# Designing a minibinder for an archaeal FMN reductase-like protein

The target is an archaeal protein containing an NADPH-dependent FMN reductase-like domain, and the sequence here may be just that domain. Its binding site spans loops and neighboring helices, where the two helices of an 80-residue minibinder lie against it.

Target sequence: MSYLVISTSLREGSRSKIMAKVLAESVKDSEFFDLQNNPLPMCDGDKCYDLPEVIDFRKKVKNAKGIIMAIPIYNFNVSSGAKNVIELGGKMLYDKVFGFICAAGGKSSYMSVMSFANSLMIDYRCIIIPKFVYALKNDFDGNKITSPEIKQRISELGKDLIRISEALS

Starting binder: GGSDDEDEFFEDDKEVIKMQRQLFKDLEEFFEELFEEDDDDEDDEEEEEAMEAFQQFQERKTRQFLRALEEAQERRARRG

This is the structural model for those sequences.
């Protein structure tokens, strides 16, 4: 698989997961990796890397050209699940293309993912897709995306993922 | 560069990384300019206009970045 779409939410009814599924369906040669169905341990910086589920996860990261991470935004920051994914991926993240799908409670946290993106650039030389998806509750009706703008931005993110990843291959 | 002890990025890769860091700095700076919290007269329409302006800026920067990646790849291919 050339692309990995990681849903980091642990919440039932996750809006970031809904958007991630839509993106994954539109990107050929992608794998959807859902933390709710594939639980990972909290990173301890040591023995966690010997666990089969972490070894399997790191292999998926290593094999991907580009990664989309779907993240609930909590406390003006990425969720702890998103941070843990990066800690477990570790050196396998070097030189990856990264894009983001964010679900948040309000507009004021729009840029909160940028510090996380900056860390990926600094620590792992990731190339970050500058345009990301950021959706609020009113972009949805239940489990369905109703905002045409959000649908368009998801489509564009998938295209940018492929275009940037292929340009770097 | 195939020297055994060289740990340097390929020159085009270093340029892309520098441009990306500047791009993100520009995005953060523009967002801060558009969404200052001390605006007493800001209403929902003004906030929506600011977000649209930011997203247009973000789109332009993304297109510039994509173009730079393609040009770097073309230069690499020509140099062989």
């Amino acid at each position: 698989m050339s692309y990995l779409v990681i849903s980091t939410s642990l919440r039932e009814g996750s809006r970031s997961k809904i958007m991630a599924k839509v993106l994954a369906e539109s990107v050929k040669d992608s794998e959807f990796f859902d933390l709710q169905n594939n639980p990972l341990p909290m990173c301890d910086g040591d023995k966690c890397y010997d666990l089969p589920e972490v070894i399997d996860f790191r292999k998926k990261v290593k094999n991907a050209k580009g990664i989309i991470m779907a993240i609930p935004i909590y406390n003006f920051n990425v969720s702890s699940g998103a941070k843990n994914v990066i800690e477990l991926g570790g050196k396998m993240l070097y030189d990856k293309v990264f894009g983001f799908i964010c679900a948040a409670g309000g507009k004021s946290s729009y840029m909160s993912v940028m510090s996380f993106a900056n860390s990926l650039m600094i620590d792992y030389r990731c190339i970050i897709i500058p345009k990301f998806v950021y959706a609020l509750k009113n972009d949805f009706d239940g489990n369905k995306i109703t905002s045409p703008e959000i649908k368009q931005r998801i489509s564009e993110l998938g295209k940018d993922l492929i275009r940037i990843s292929e340009a770097l291959s | 560069g195939g020297s055994d002890d060289e740990d340097e990025f390929f020159e085009d890769d270093k340029e892309v990384i520098k441009m990306q860091r500047q791009l993100f700095k520009d995005l953060e700076e523009f967002f801060e300019e558009l969404f200052e919290e001390d605006d007493d007269d800001e209403d929902d329409e003004e906030e929506e206009e600011a977000m649209e302006a930011f997203q247009q800026f973000q789109e332009r920067k993304t297109r510039q970045f994509l173009r730079a990646l393609e040009e770097a790849q073309e230069r690499r291919a020509r140099r062989g």

Every structure and every effect on binding described here is computed, not measured.

The middle of the site is a largely nonpolar stretch from Cys126 to Pro130, beside Met121. Tyr110, Met111 and Met114 form one flank, and Ile164, Ala167 and Leu168 another, with charged residues such as Lys107, Lys131 and Arg153 nearby. All residues mentioned with numbers above 80 belong to the target, and the rest to the binder. Each round changes the incumbent, the best design so far, and is compared with it.

## The central loop and its neighbors

Round 1. What happens with Gln20Phe in the binder's first helix and Leu66Tyr in its second?

Prediction: Affinity is much lower, and no reliable bound structure emerges. In the incumbent, Gln20 rests against Met121 and Ile127 and hydrogen-bonds to the target's backbone at Cys126 and Ile128, while Leu66 lies against Arg163 and Ile164. Phenylalanine cannot make those hydrogen bonds, and both replacements add bulk, so either could be responsible.

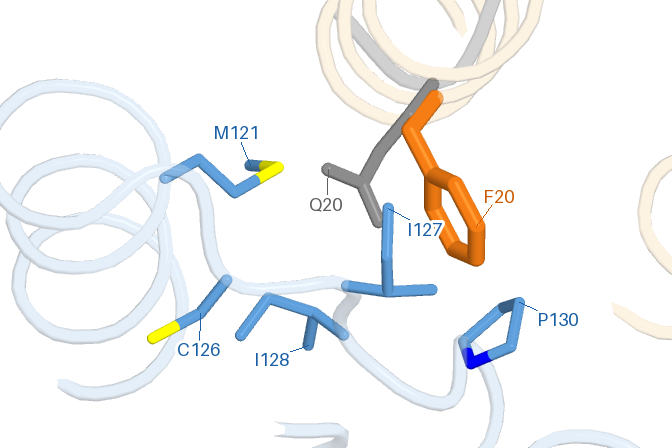
Gln20Phe beside the target's Met121, Cys126, Ile127 and Ile128, with the old side chain in gray, the new one in orange and target residues in blue. The close-ups each come from a single predicted structure, whose polar contacts are dashed; the text goes by what most predictions agree on, which may be fewer bonds.

Round 2. How does the binder respond to Gln20Ile, Gln55Asp and Leu66Gln?

Prediction: Computed affinity falls far below the incumbent's, with no dependable placement on the target. Isoleucine cannot replace Gln20's bonds to the backbone, and glutamine brings a polar group to Leu66's spot beside Ile164. Asp55 adds negative charge where Gln55 only grazed Tyr110, Glu149 and Arg153. The three effects cannot be separated.

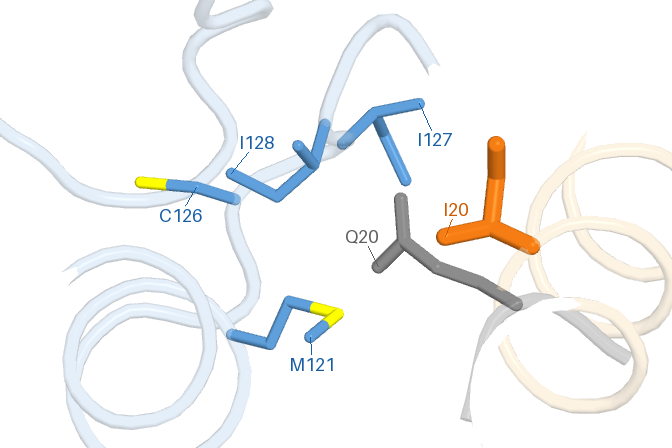
Gln20Ile with the target's Met121, Cys126, Ile127 and Ile128.

Round 3. What comes of Gln55Asn and Phe65Leu, both in the second helix?

Prediction: Affinity is much higher, and this design becomes the incumbent. The shorter Asn55 hydrogen-bonds to Arg153, which glutamine scarcely reached. Leu65 keeps phenylalanine's contacts with Ile127 and Pro130 using less bulk. Nearby, Leu27 meets Pro130, and Thr62 trades packing against Lys131 for a hydrogen bond to its backbone. The helices may settle more snugly, though neither change can claim the gain alone.

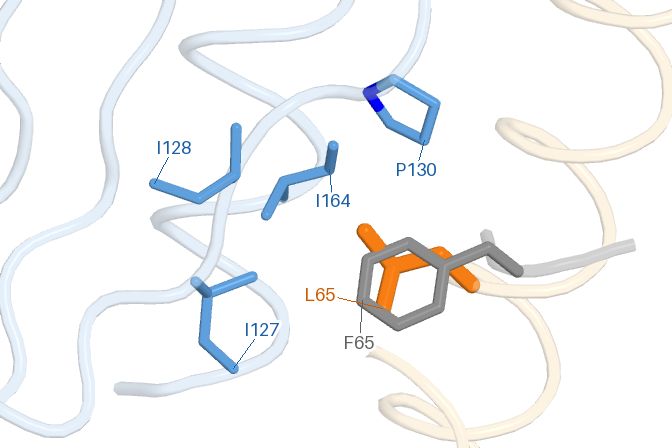
Phe65Leu among the target's Ile127, Ile128, Pro130 and Ile164.

Round 4. What is the effect of Phe24Tyr with Arg76Leu?

Prediction: The pair gives much lower affinity. Phe24 sits among Met114, Met121, Ile128 and Pro130. Tyrosine hydrogen-bonds to the backbone of Met114 and Ser115, but of the old packing it keeps only Met114, which suggests that satisfying the hydroxyl draws the ring out of its nonpolar pocket. Arg76 merely brushed Ala167 and Leu168, and leucine finds no lasting partner.

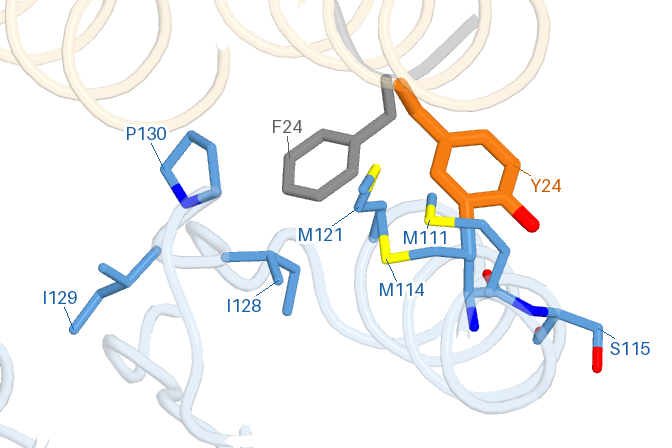
Phe24Tyr near the target's Met114, Ser115, Met121, Ile128 and Pro130.

Round 5. Where do Phe24Lys, Leu27Gln and Phe54Val lead?

Prediction: Modelled affinity is far lower, and the binder's position is uncertain. Lysine puts a charge in Phe24's pocket, glutamine makes Leu27's contact with Pro130 polar, and valine offers less surface than Phe54 laid against Tyr110 and Met111. Weakening so much nonpolar packing at once is the likely cause.

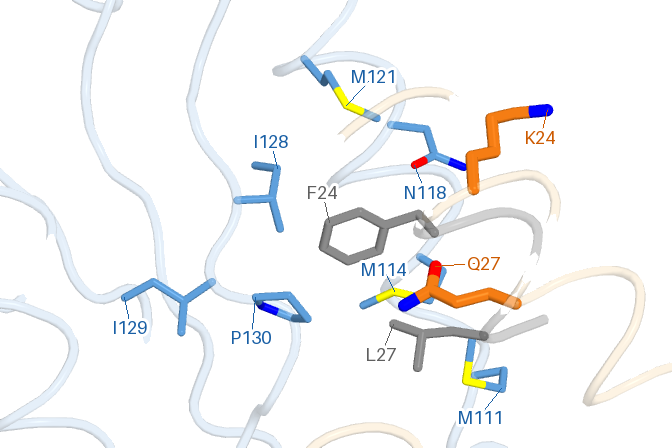
Phe24Lys and Leu27Gln with the target's Met114, Met121, Ile128 and Pro130.

Round 6. What do Ile17Leu and Leu23Ile do in the first helix?

Prediction: Affinity is higher, so both changes carry forward. Each moves a branch point while keeping size and nonpolar character. Position 17 still lies against Arg125, and position 23 against Pro130. In the other helix, Asn55 gains packing against Arg153 and Gln58 against Tyr110. A subtle improvement in fit is plausible, but the unchanged local partners do little to explain it.

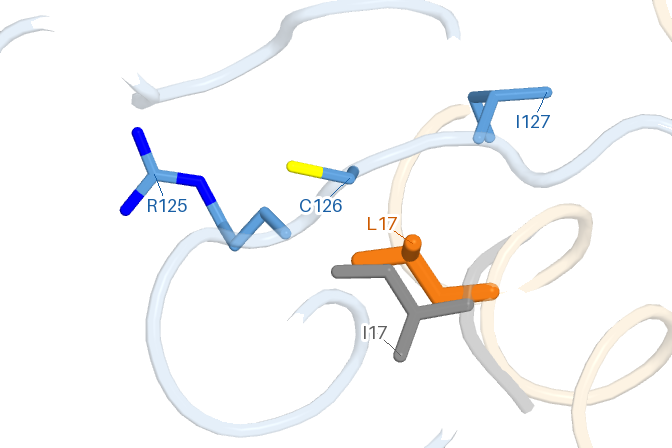
Ile17Leu next to the target's Arg125, Cys126 and Ile127.

## Across the loop and the flanking helices

Round 7. How does the incumbent fare with Leu65Phe and Gln73Tyr?

Prediction: Expected affinity is much lower. Phe65 reaches Ile127 as well as Pro130, but Leu27 loses Pro130, and Asn55 and Gln58 lose their recently gained packing. Tyr73 lies against Ala167 and Leu168, giving up glutamine's hydrogen bonds to the backbone of Glu166 and Ser169. Together with round 3, this suggests that leucine suits position 65 better, although each comparison includes another change.

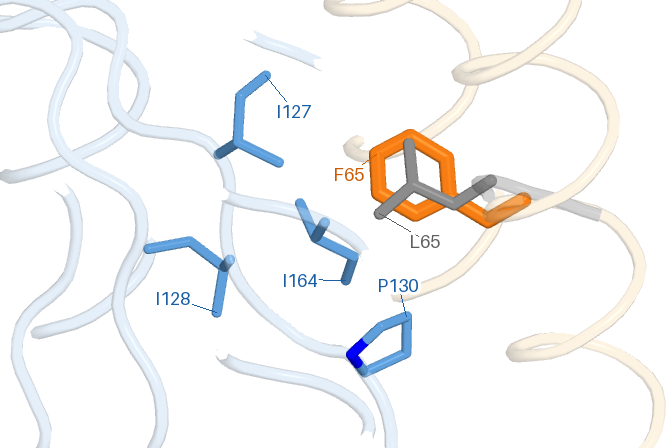
Leu65Phe with the target's Ile127, Ile128, Pro130 and Ile164.

Round 8. What follows from Phe31Tyr and Met51Asn?

Prediction: Affinity is about the same, and the incumbent stays. Tyr31 keeps the ring against Tyr110 and Met111. Asn51 gives up methionine's contact with Tyr110 and only skims Lys107. Elsewhere, Lys61 meets Pro130 and Asn55 loses its packing on Arg153. Unless opposing effects cancel, position 31 has room for a hydroxyl and Met51 contributes little.

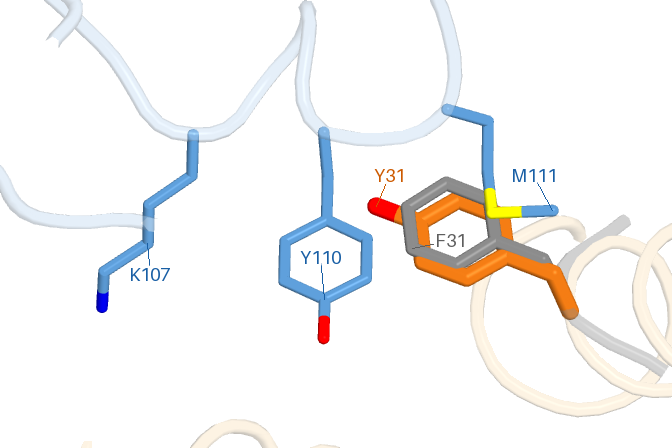
Phe31Tyr beside the target's Lys107, Tyr110 and Met111.

Round 9. What happens when Gln20Glu accompanies Leu66Met?

Prediction: This variant has lower computed affinity. Glu20 still packs into the central loop and bonds to the backbone of Ile128, but the bond to Cys126 is gone. Glutamine's amide both donates and accepts hydrogen bonds, whereas charged glutamate only accepts, which may explain the loss. Met66 keeps Arg163 and Ile164 and adds Asp160, which Thr62 stops touching. A new salt bridge from Glu70 to Arg163 does not make up the difference.

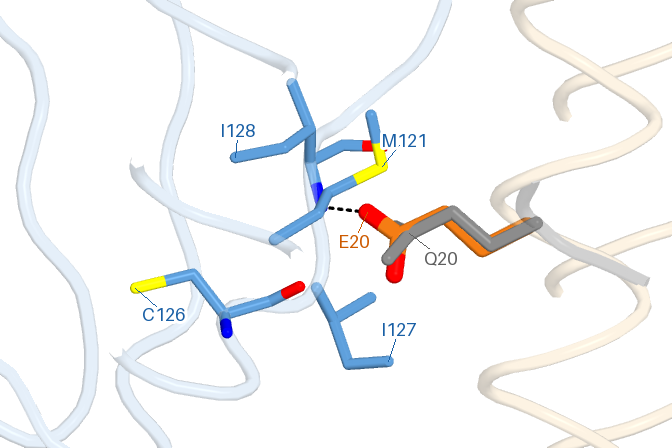
Gln20Glu against the target's Met121, Cys126, Ile127 and Ile128.

Round 10. What results from Phe31Ile and Leu69Met?

Prediction: Affinity is far lower than the incumbent's. Ile31 still touches Tyr110 and Met111, and Met69 extends beyond Leu168 to Ile127, Ile164 and Ala167. Yet Phe54 loses Met111, Gln58 its packing on Tyr110, and Thr62 its contact with Asp160. Losing the ring or lengthening residue 69 may shift the second helix, so extra local contacts need not mean a better fit.

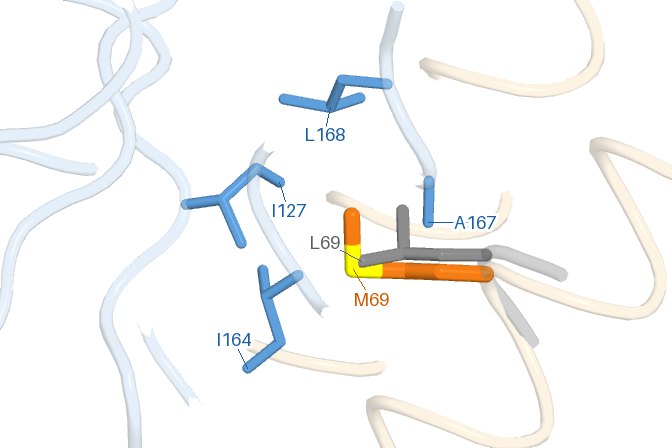
Leu69Met among the target's Ile127, Ile164, Ala167 and Leu168.

Round 11. How do Leu17Gln, Glu28Asp and Leu65Asn affect the design?

Prediction: They leave modelled affinity much lower, without a trustworthy complex. Leu17 lay against Arg125 and Leu65 against Pro130, and both become polar. Glu28 hardly touched Met111, so the lost leucines are the likelier cause. Asparagine and aspartate also tend to destabilize helices.

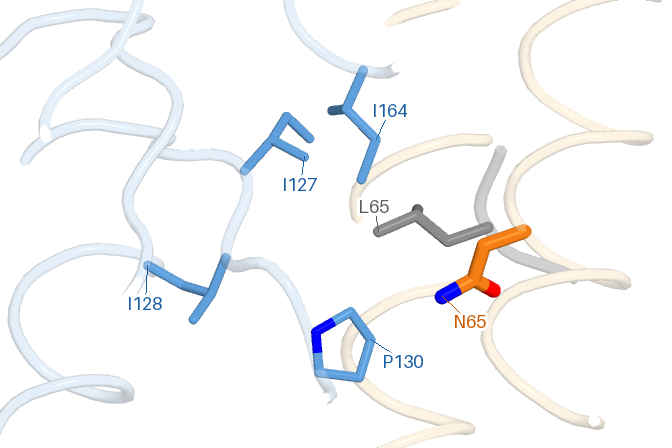
Leu65Asn, with the variant overlaid on the earlier design's pose, near the target's Ile127, Pro130 and Ile164.

Round 12. What about Gln20Tyr, Phe31Met and Leu69Phe together?

Prediction: Affinity comes out much lower, and no binding arrangement can be assigned with confidence. The changes remove the amide that bonds to the central loop, take the ring away from Tyr110 and Met111, and add bulk beside Leu168. Any of these could disturb the fit.

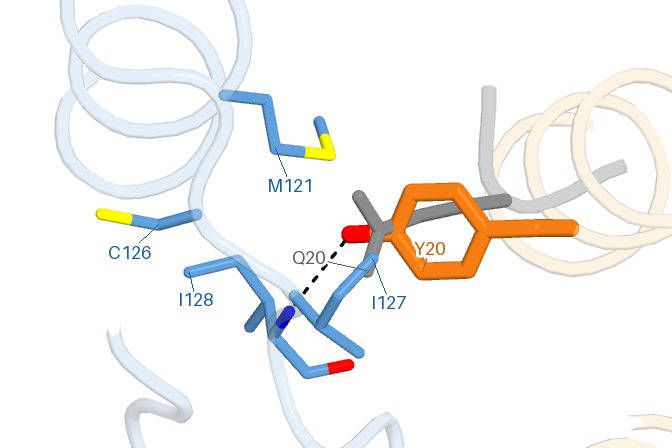
Gln20Tyr with the target's Met121, Cys126, Ile127 and Ile128.

## Around Tyr110, Met111 and Met114

Round 13. What is the outcome of Leu27Ser with Phe54Leu?

Prediction: The design has far lower expected affinity. Ser27 leaves Pro130 and barely reaches Met111, while Leu54 keeps Tyr110 but loses Met111. Even the unchanged Phe24 parts from Pro130. These side chains appear to work as a nonpolar cluster that loosens when its members shrink.

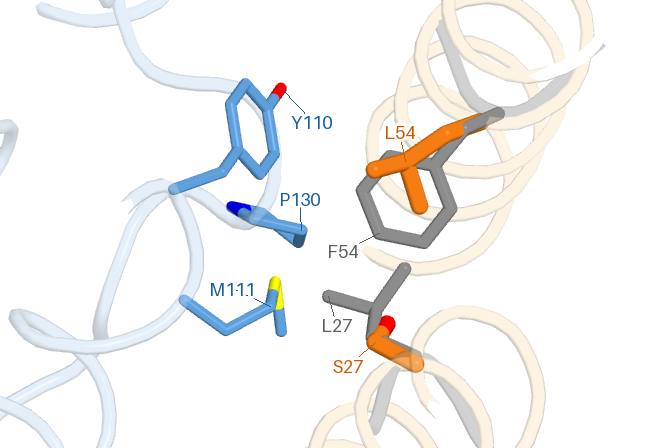
Phe54Leu and Leu27Ser near the target's Tyr110, Met111 and Pro130.

Round 14. How does the pairing of Phe31Leu and Leu69Thr turn out?

Prediction: Affinity is much lower. Leu31 adds Met114 to Tyr110 and Met111, Thr69 keeps Leu168, and Glu28 gains a hydrogen bond to Asn118. However, Phe54, Gln58 and Thr62 lose the same contacts as in round 10. The recurrence hints that a ring at position 31 helps seat the second helix, but position 69 changes in both rounds too.

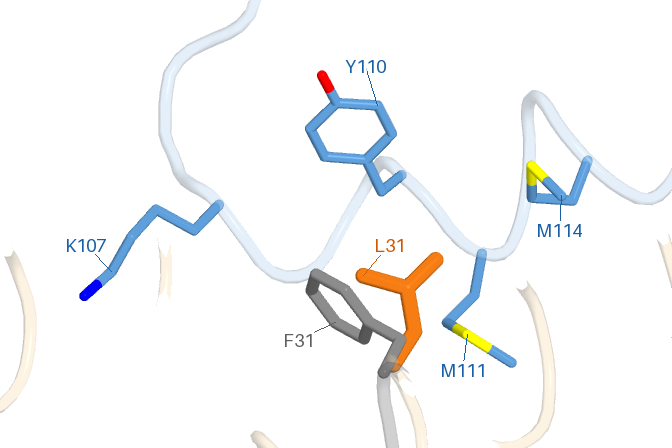
Phe31Leu beside the target's Tyr110, Met111 and Met114.

Round 15. What do Phe24Glu and Glu59Asp bring?

Prediction: Computed affinity is lower. Glu24 touches Met114 and Asn118 but abandons Met121, Ile128 and Pro130, as might be expected of a charge in a nonpolar pocket. Asp59 keeps the salt bridge to Lys131 and adds one to Arg153, while staying near the like-charged Glu156. New polar contacts, including a bond from Asn55 to Tyr110, may soften the loss, but it is unclear why the drop is milder than with Tyr24.

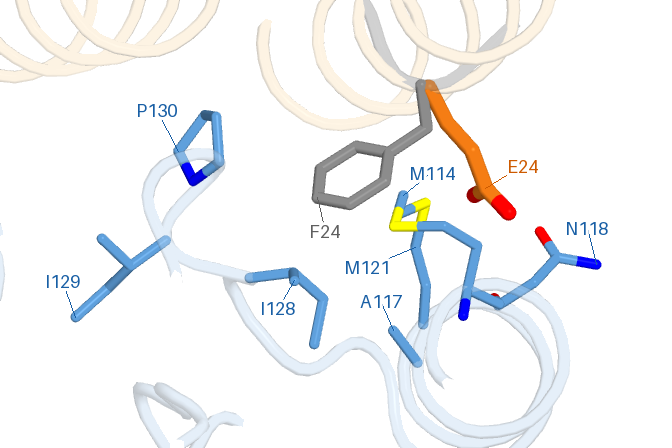
Phe24Glu with the target's Met114, Asn118, Met121, Ile128 and Pro130.

## The rim and the second helix

Round 16. What happens with Met51Asn and Glu59Asp?

Prediction: Affinity is lower than the incumbent's. Asn51 trades Tyr110 for a hydrogen bond to Lys107, and Asp59 still pairs with Lys131 near Glu156. Asn55 and Gln58 lose packing, and Thr62 loses its bond to the Lys131 backbone. Because Met51Asn is tolerated in round 8, the shorter acid at position 59 is the stronger suspect.

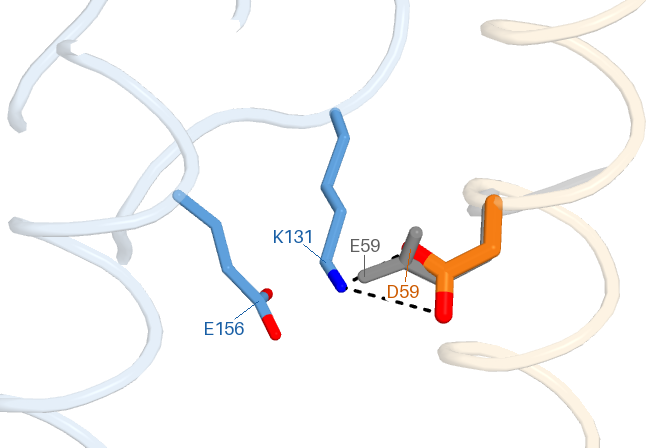
Glu59Asp near the target's Lys131 and Glu156.

Round 17. Where does Gln20Tyr with Lys61Val leave the binder?

Prediction: Modelled affinity is lower, and the binder sits differently. Tyr20 bonds to the Ile128 backbone and lies against Ile128, Pro130 and Ile164, leaving Met121, Cys126 and Ile127 behind. Val61 meets Met121, whereas lysine only brushed Pro130. The ring seems to be accommodated by moving the binder into a less favorable position.

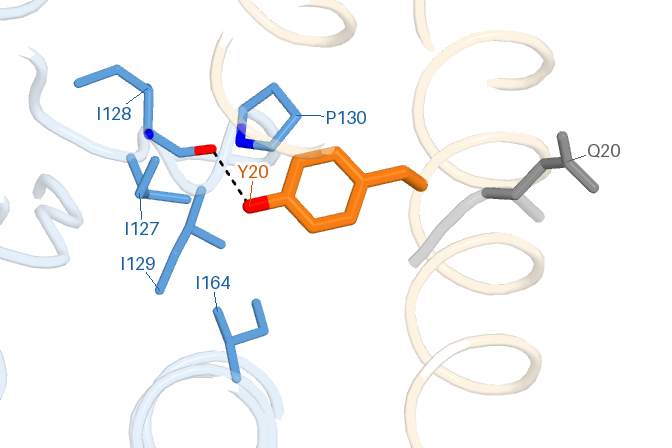
Gln20Tyr, with the old binder overlaid on the new pose, near the target's Ile128, Pro130 and Ile164.

Round 18. What is the effect of Glu47Tyr, Leu69Ala and Ala72Val?

Prediction: Affinity is higher, and all three changes are kept. Tyr47 lies against Lys107, where glutamate had no stable contact, and Asp44 gains a salt bridge to that lysine. Ala69 still touches Leu168, and Val72, a helical turn along, now joins it. Leu17 adds Ile127, although Thr62 and Gln73 lose bonds to the backbone of Lys131 and Glu166, respectively. Redistributed bulk around Leu168 and the new hold on Lys107 may both help.

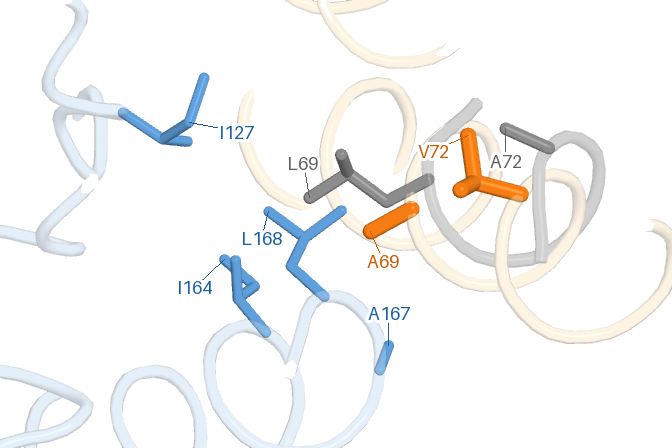
Leu69Ala and Ala72Val with the target's Ile164, Ala167 and Leu168.

## What this target wants from a binder

The best design is the one from round 18, with a confidently modelled interface and much higher predicted affinity than the start. It carries Ile17Leu, Leu23Ile, Glu47Tyr, Gln55Asn, Phe65Leu, Leu69Ala and Ala72Val.

Final binder: GGSDDEDEFFEDDKEVLKMQRQIFKDLEEFFEELFEEDDDDEDDEEYEEAMEAFNQFQERKTRQLLRAAEEVQERRARRG

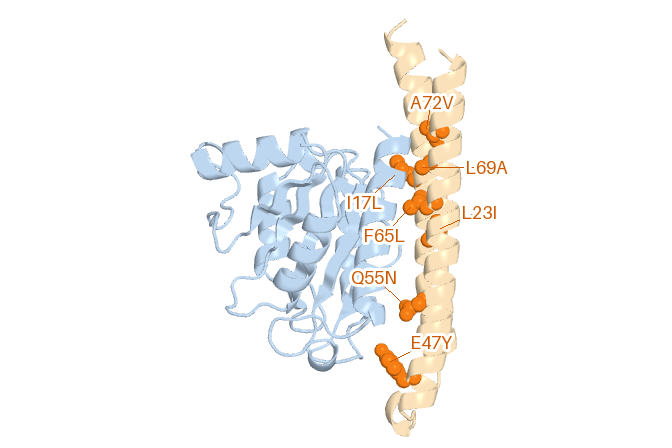
The whole final complex, with the target in pale blue, the binder in pale orange and side chains that differ from the start as orange spheres.

Because changes always come in groups, preferences at single positions remain inferences. At the center, the predictions favor Gln20, whose amide pairs with the backbone of Cys126 and Ile128, and Phe24 in the pocket formed by Met114, Met121, Ile128 and Pro130. Around them they favor aliphatic side chains: Leu17, Ile23, Leu27 and Leu65 along the loop, and Leu66 against Arg163 and Ile164.

Against Tyr110 and Met111, they favor aromatic rings at positions 31 and 54, with tyrosine tolerated at 31. At the rim, they favor Asn55 beside Arg153, Glu59 paired with Lys131, and Tyr47 at Lys107 combined with Ala69 and Val72 at Leu168. Gln58 and Thr62, never varied, also contact the central loop throughout the best designs.

The predictions argue against replacing Gln20, putting a hydroxyl or charge at position 24, making the aliphatic contacts polar, removing the rings at 31 and 54, or adding bulk at 65 and 69. They tend to favor preserving the fit of both helices over gaining a new contact at its expense.